# Side-chain replacements in a minibinder against a CHC2 zinc finger protein

The starting design was a helical minibinder of 93 residues with no reliably predicted position on its target, a zinc finger CHC2-type domain-containing protein from Bacillota. All structures, and all effects on binding, were computed rather than measured.

Target sequence, possibly a single domain of the protein: MNIFQTVKENVTARQAAEQYGLKVNKNGMICCPFHDDRHPSMKVDKGFCCFACGAKGDVITFVADFFHIVPLEAAKKLAEDFRIPIFTDSSKKRNTSKKKEKPKRTLYQTEKKFEEWERESIRILSDYLHLLEEWKVSHAPKMPDEEWKAEFIEACQQTEKINYHLDLLVFGELQDRIEFLLDSGKDVKRIEERMEEYRRNNKEQTGRSIGSEGNEL

Starting binder sequence: NKEERLRRLALKFIREIVESYDDEDKEDVFKIFLTFVELVLAQIRGDEKEVEELEKKLDEELNKFDDEEQEELIRIMSLIGMYILFEYYYGDR

Backbone model:
């Protein structure tokens, strides 16, 4: 296991923020150090994400950007500051990419397609979460003995799961995002179809309940 | 079948990537990417025993390279995995 993997398994972005003097509030938020920020706008957990400026990444990216150093030096700094033992193999190891050639066009196109898919998935899940949050209010039982509406039941059942998936897509490392796609790729498709059905039904009735914010993105 | 189609697409993809490496490294890099393709396919099948065996094999193959090269190879493998999974879930659209 290399130094990057070892550091990421042992140190979170929250721990790094605390180590280097940033005040983490009880909600896991800090004032973003990467833009002029008066209010806490960056969530720190395993990784980090600023909802104001869009800065995001893992703990190594956080420290690299915070100290203006390259990722290898950030990993070494974290290992030293958190006293993480680094196994150094004395055997000679190869680096085949020192004269790095550009990746083939197919690799670049795949990376772009994946980035687009991630953005679309975040949008779809965010629109659904917004609808679920609205249903928790608009379809809540008003009387103690009232039979619960299907929309309220769905909102109560799904909200935590959708928040977890958004956190994986926003904060997750590449491995976490692969795991999400492997385990939950069907769910994004199902939710997209659910949202299309919802929009279709609202078009037939009135317009009061549609998620107009999703349509502008 | 669907798994064989995925394997053929993945093999075509990794052969293109491997051509960007120096001749002396092509064989070792190809082995790494091939082991990873089989790992992803085993994960799709849910074959936990094969997944464990292939993970160990992959670790051994990666250990020949320094830490920075391992991170680059892992980044490329992740893109290969995304390609396979994207074709698995959306490939007939």
């Amino acid at each position: 296991m290399n130094i990057f993997q070892t550091v990421k398994e042992n140190v979170t972005a929250r721990q790094a923020a605390e180590q280097y003097g940033l005040k983490v509030n009880k909600n896991g938020m800090i004032c973003c150090p990467f833009h002029d920020d008066r209010h806490p706008s960056m969530k720190v957990d395993k990784g980090f994400c600023c909802f104001a400026c869009g800065a995001k990444g893992d703990v190594i990216t956080f420290v690299a950007d915070f100290f203006h150093i390259v990722p290898l030096e950030a990993a070494k700094k974290l290992a030293e500051d958190f006293r993480i033992p680094i196994f150094t193999d004395s055997s000679k190891k190869r680096n085949t990419s020192k004269k790095k050639e550009k990746p083939k066009r197919t690799l670049y196109q795949t990376e772009k397609k994946f980035e687009e898919w991630e953005r679309e998935s975040i949008r779809i899940l965010s629109d659904y979460l917004h609808l679920l949050e609205e249903w928790k209010v608009s379809h809540a039982p008003k009387m103690p003995d009232e039979e619960w509406k299907a929309e309220f039941i769905e909102a109560c059942q799904q909200t935590e799961k959708i928040n977890y998936h958004l956190d994986l897509l926003v904060f997750g490392e590449l491995q976490d995002r692969i795991e999400f796609l492997l385990d939950s790729g069907k769910d994004v498709k199902r939710i997209e179809e659910r949202m299309e059905e919802y929009r279709r039904n609202n078009k037939e009735q009135t317009g009061r309940s549609i998620g107009s914010e999703g349509n502008e993105l | 079948n669907k798994e064989e189609r995925l394997r053929r697409l993945a093999l075509k993809f990794i052969r293109e990537i491997v051509e960007s490496y120096d001749d002396e490294d092509k064989e070792d890099v190809f082995k790494i990417f091939l082991t990873f393709v089989e790992l992803v396919l085993a994960q799709i099948r849910g074959d936990e025993k094969e997944v464990e065996e292939l993970e160990k094999k992959l670790d051994e193959e990666l250990n020949k390279f320094d830490d920075e090269e391992q991170e680059e190879l892992i980044r490329i493998m992740s893109l290969i995995g995304m390609y396979i999974l994207f074709e698995y879930y959306y490939g007939d659209r």

Each round made replacements in the template, meaning the best binder up to that point.

## Glutamate 68 to arginine, arginine 75 to valine, phenylalanine 86 to threonine

Computed binding went down with these replacements. Together they reversed one charge, removed another and took an aromatic ring from the binder's fourth helix. Neither design could be placed with confidence, so contacts offered no explanation.

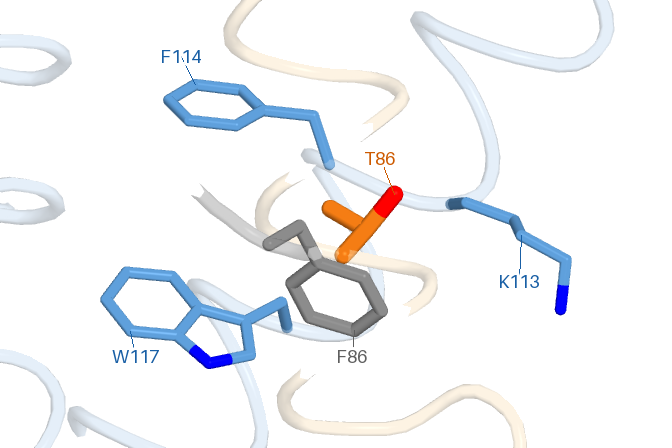
Phenylalanine 86 to threonine near target Lys113, Phe114 and Trp117, with the old side chain gray, the new one orange and target residues blue. Here and below, any dashes link polar atoms that lie close in one sampled model; the discussion ignores those that don't recur across predictions.

## Leucine 79 to phenylalanine

Predicted binding was essentially unchanged. With a larger, aromatic side chain at this fourth-helix position, the binder still had no settled placement, and the starting design remained the template.

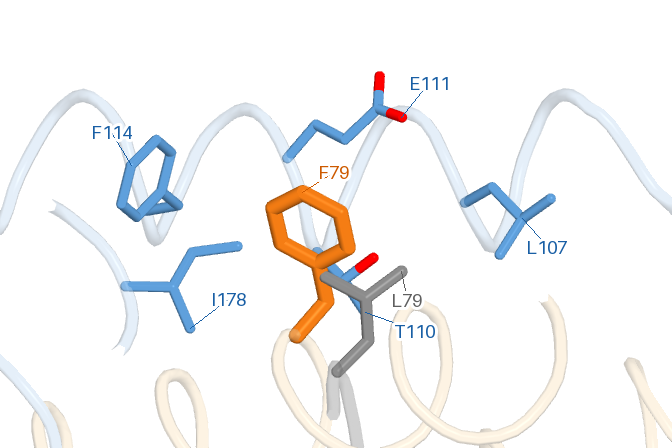
Leucine 79 to phenylalanine, with target Leu107, Thr110, Glu111, Phe114 and Ile178.

## Phenylalanine 86 to leucine

This single replacement was predicted to strengthen binding greatly, and the variant became the template. The binder now had a defined position, with Leu86 of its fourth helix resting against target Lys113, Phe114, Trp117 and Leu181. Leucine probably fitted this largely hydrophobic patch better than the rigid ring did. The earlier threonine may have been too small and polar, although it was never tested alone.

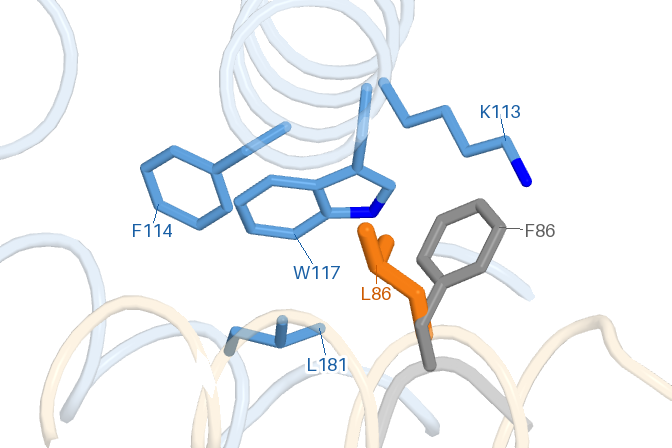
Phenylalanine 86 to leucine, with target Lys113, Phe114, Trp117 and Leu181.

## Glutamate 16 to histidine, serine 20 to glutamate, glutamate 68 to methionine

By the model, this variant was far less likely to bind, and its placement became uncertain. In the template, first-helix Glu16 hydrogen-bonded to target Thr106, Ser20 grazed target residues 100 to 102, and Glu68 lay against target Phe4 and Leu72. Losing either glutamate could have mattered, but the effects were inseparable.

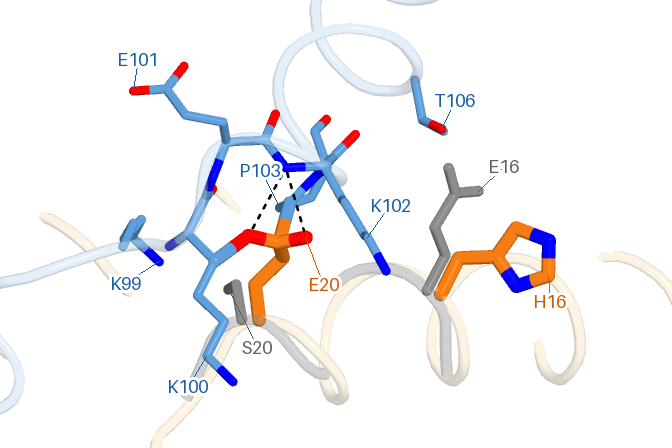
Serine 20 to glutamate and glutamate 16 to histidine, with target Lys99 through Pro103 and Thr106.

## Phenylalanine 13 to tyrosine, serine 20 to phenylalanine, glutamate 69 to asparagine

Computed binding fell sharply. Binder Tyr13 added a hydrogen bond to target Thr110, Phe20 met target Lys102 and Pro103, and Glu71 gained a salt bridge to target Lys8. However, binder Asn69 lost the glutamate's contacts with target Asn95 and the Thr96 backbone, while binder Asn63 lost its hydrogen bond to target Lys93. A looser hold on that target loop may have outweighed the gains.

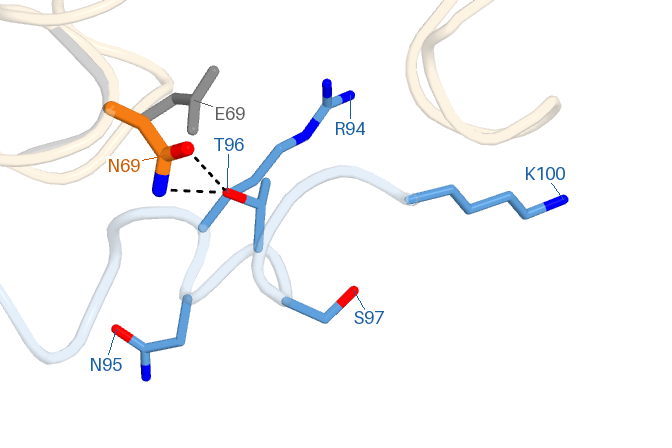
Glutamate 69 to asparagine, with target Arg94 through Ser97 and Lys100.

## Isoleucine 17 to valine, aspartate 25 to asparagine, aspartate 66 to glutamate

These replacements were expected to hurt binding badly. The binder's shorter Val17 no longer reached target Leu107, and neutral Asn25, in the second helix, traded a salt bridge with target Arg94 for a hydrogen bond. Binder Glu66 kept the backbone bond to that arginine, but nearby Glu69 lost its bond to the target Thr96 backbone. Both packing and charge pairing plausibly suffered.

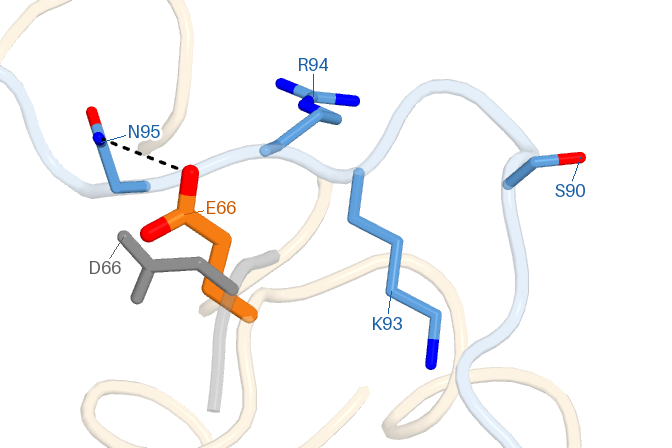
Aspartate 66 to glutamate, with target Ser90, Lys93, Arg94 and Asn95.

## Isoleucine 17 to methionine, glutamate 68 to tryptophan, tyrosine 90 to aspartate

Predicted binding was greatly reduced, and no dependable complex emerged. The template's Tyr90 had hydrogen-bonded to target Trp117 and leaned on both it and Lys189, a role a short, charged aspartate would probably fill poorly. The other replacements may also have disturbed packing at target Leu107, Phe4 and Leu72.

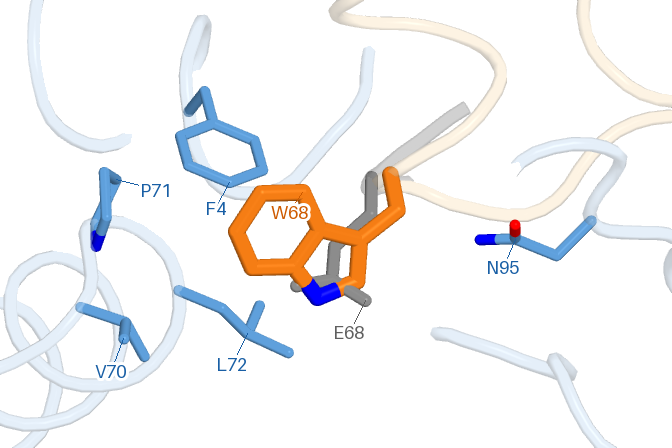
Glutamate 68 to tryptophan, overlaid on the template's pose, with target Phe4, Leu72 and Asn95.

## Asparagine 63 to glycine, glutamate 71 to proline, tyrosine 90 to phenylalanine

The model rated this variant much less likely to bind and could not position it reliably. The replacements removed groups that had hydrogen-bonded to target Lys93, Asn2 and Trp117, respectively. Glycine and proline also tend to destabilize helices, so the binder's third and fourth helices may have suffered.

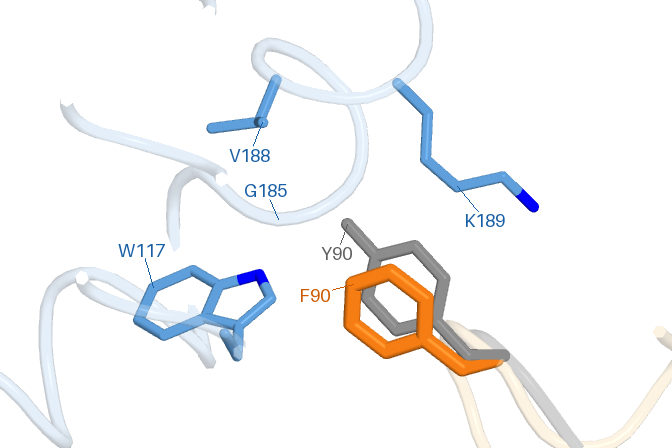
Tyrosine 90 to phenylalanine, overlaid on the template's pose, with target Trp117, Gly185, Val188 and Lys189.

## Glutamate 69 to aspartate

Shortening this side chain was predicted to weaken binding. Binder Asp69, early in the fourth helix, preserved the contacts with target Asn95 and Thr96, and binder Glu71 gained a salt bridge to target Lys8. The contacts did not explain the decline.

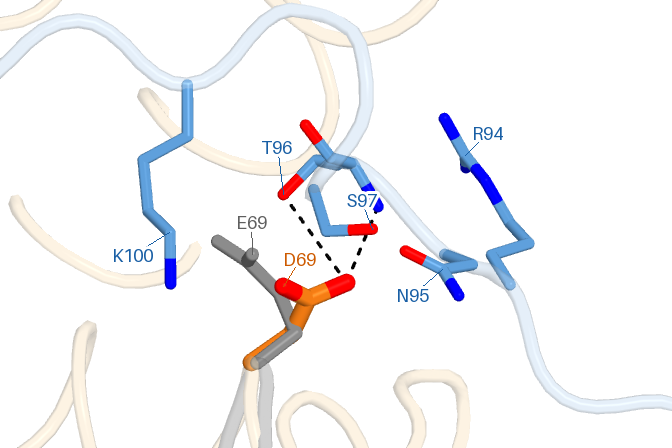
Glutamate 69 to aspartate, with target Arg94 through Ser97 and Lys100.

## Phenylalanine 65 to glutamine

Computed binding dropped steeply, leaving the binder's position in doubt. Phe65, in the loop before the binder's fourth helix, had pressed against target Arg94 and Thr96. A flexible, polar glutamine presumably could not supply the ring's broad packing surface.

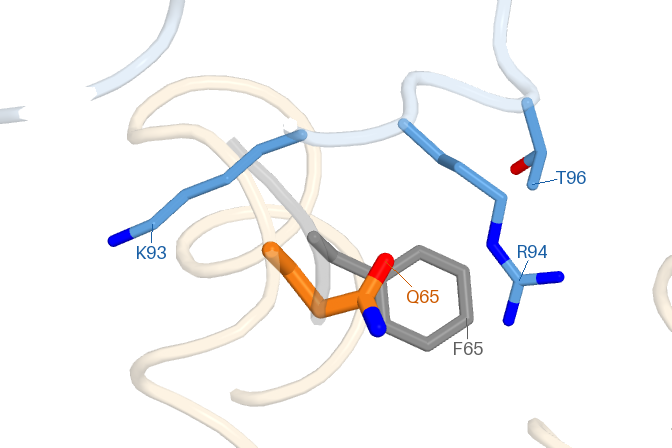
Phenylalanine 65 to glutamine, overlaid on the template's pose, with target Lys93, Arg94 and Thr96.

## Aspartate 66 to serine, glutamate 69 to aspartate, methionine 82 to isoleucine

Predicted binding improved, and all three replacements joined Leu86 in the template. Binder Ser66 retained the backbone bond to target Arg94, while Asp69 bonded to the backbone of target Ser97 as well as Thr96. Branched Ile82 kept methionine's contacts with target Phe114 and Ile178 but exchanged Leu174 for Thr110. Elsewhere, binder Glu24 and Ile76 picked up target Arg94 and Leu107, respectively, and Leu86 lost target Phe114. Since Asp69 alone had been unfavorable, the gain probably depended on one or both of its companions.

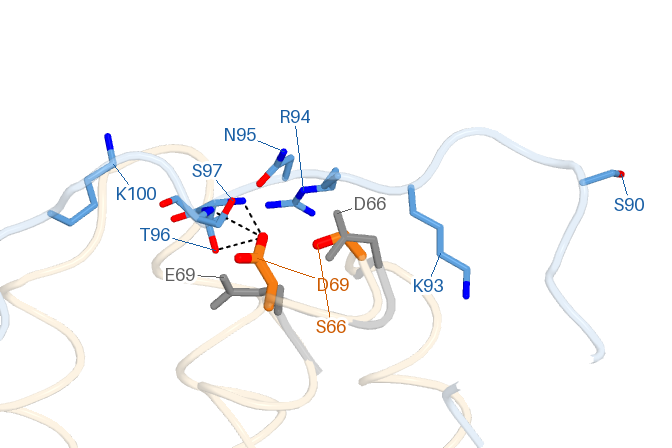
Glutamate 69 to aspartate and aspartate 66 to serine, with target Lys93 through Ser97.

## Glutamate 71 to tyrosine, leucine 79 to glutamine, tyrosine 83 to asparagine

This round was expected to hurt binding. Binder Tyr71 stayed against target Phe4 but gave up the hydrogen bond to Asn2 and salt bridge to Lys8. Binder Gln79 put a polar group beside target Leu107, which also lost contact with binder Ile76. Either change could have contributed, whereas position 83 only skimmed target Thr110 before and after.

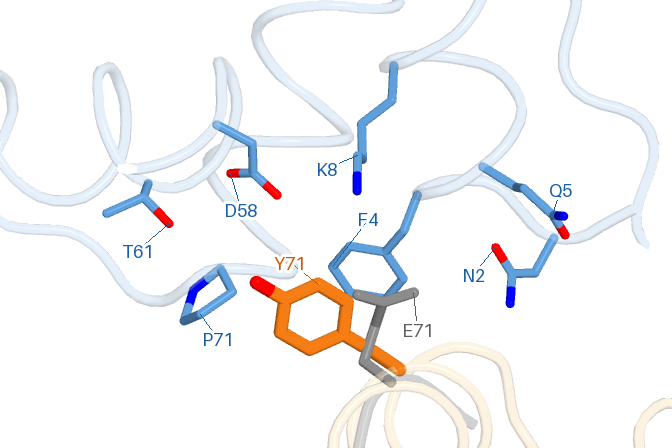
Glutamate 71 to tyrosine, with target Asn2, Phe4, Lys8 and Pro71.

## Glutamate 24 to glutamine, asparagine 63 to tyrosine, lysine 64 to methionine

A large loss of computed binding followed. Binder positions 24 and 64 kept their backbone bonds to target Arg94, and bulky Tyr63 reached target Leu72 and Thr88. However, binder Asp67 lost its hold on target Asn2 and Ile3, and binder Lys56 came near target Lys8. That suggested a shifted interface with repulsion between positive charges.

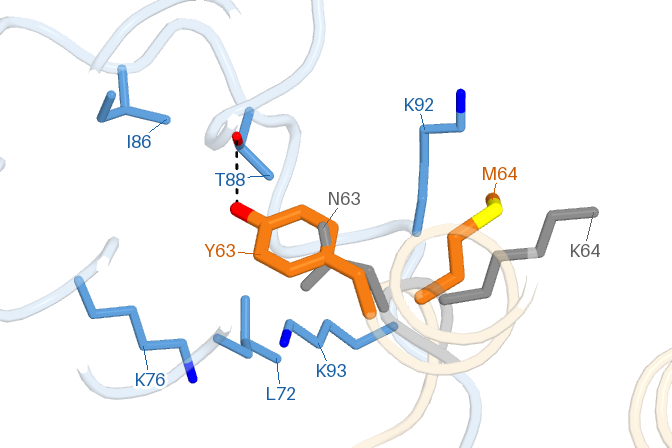
Asparagine 63 to tyrosine and lysine 64 to methionine, with the template overlaid on the new pose beside target Leu72, Thr88 and Lys93.

## Phenylalanine 13 to tyrosine, serine 78 to aspartate, glycine 81 to lysine

Computed binding went up, and this variant became the template. Binder Tyr13 stayed against target Thr106 and added a hydrogen bond to Thr110. In the fourth helix, where serine and glycine had made little or no contact, Asp78 hydrogen-bonded to target Gln175 and Lys81 formed a salt bridge with target Glu179. Both also lay against target Ile178. These complementary pairings plausibly helped, though none was isolated, and Tyr13 had also appeared in an unfavorable combination.

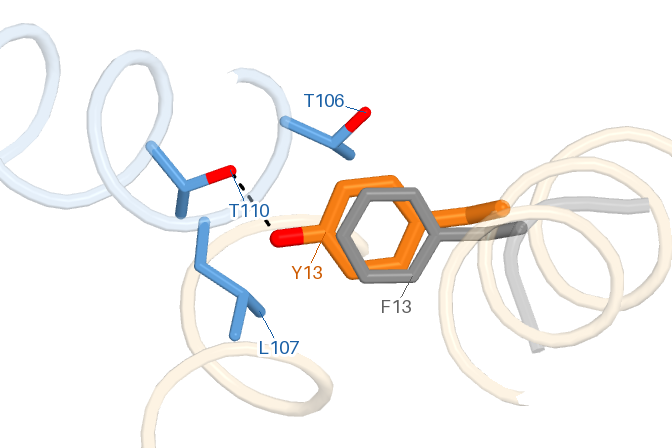
Phenylalanine 13 to tyrosine, with target Thr106, Leu107 and Thr110.

## Serine 20 to alanine

The variant was about as likely to bind as the template, by the model. Binder Ala20 settled against target Lys102 and Pro103, where serine had made only glancing contact with the loop. This small nonpolar contact apparently added little, and the replacement was not kept.

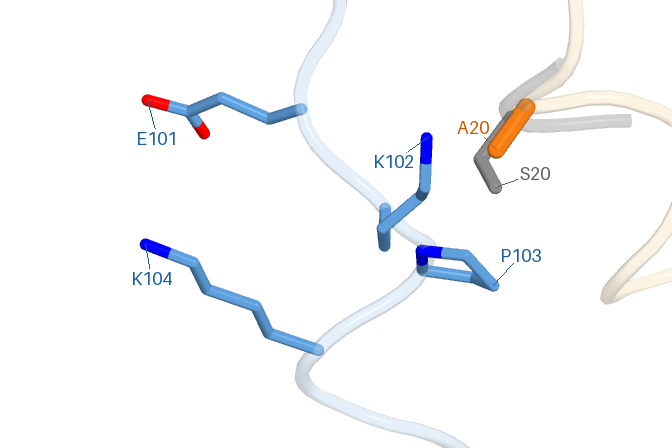
Serine 20 to alanine, with target Glu101 through Lys104.

## The final design and what the predictions favored

The best design carried Tyr13, Ser66, Asp69, Asp78, Lys81, Ile82 and Leu86. Its interface was confidently modelled, and its predicted binding was far better than at the start.

Final binder sequence: NKEERLRRLALKYIREIVESYDDEDKEDVFKIFLTFVELVLAQIRGDEKEVEELEKKLDEELNKFSDEDQEELIRIMDLIKIYILLEYYYGDR

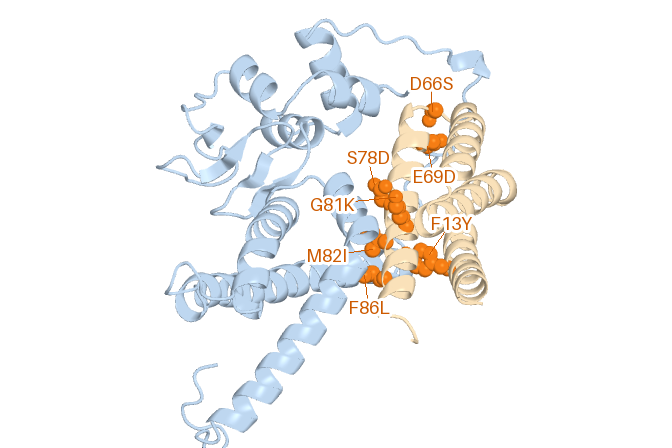
The final complex, with the target pale blue, the binder pale orange and side chains that differ from the start as orange spheres.

The predictions favored a hydrophobic face on the binder's fourth helix, where Leu79, Ile82, Leu85 and Leu86 covered target Leu107, Phe114, Trp117, Ile178, Leu181 and Leu182, with binder Tyr89 and Tyr90 adding packing and hydrogen bonds. Leucine in place of phenylalanine at 86 was the clearest single gain. Around this face, the preferred design paired binder Glu71, Arg75, Asp78 and Lys81 with target Lys8, Glu111, Gln175 and Glu179, respectively. On the first helix, Tyr13 and Glu16 supplied hydrogen bonds and Ile17 nonpolar contact.

At the target loop from Lys93 to Ser97, the model favored the binder's aromatic Phe65, acidic Asp25 and Asp28 beside target Arg94, and hydrogen bonds from binder positions 63, 64, 66 and 69. It argued against glutamine at binder position 65 and against shortening Glu69 on its own. Less certainly, because they came in groups, it disfavored removing salt bridges, making packing residues shorter or polar, adding bulk at 63, and putting glycine or proline into interface helices.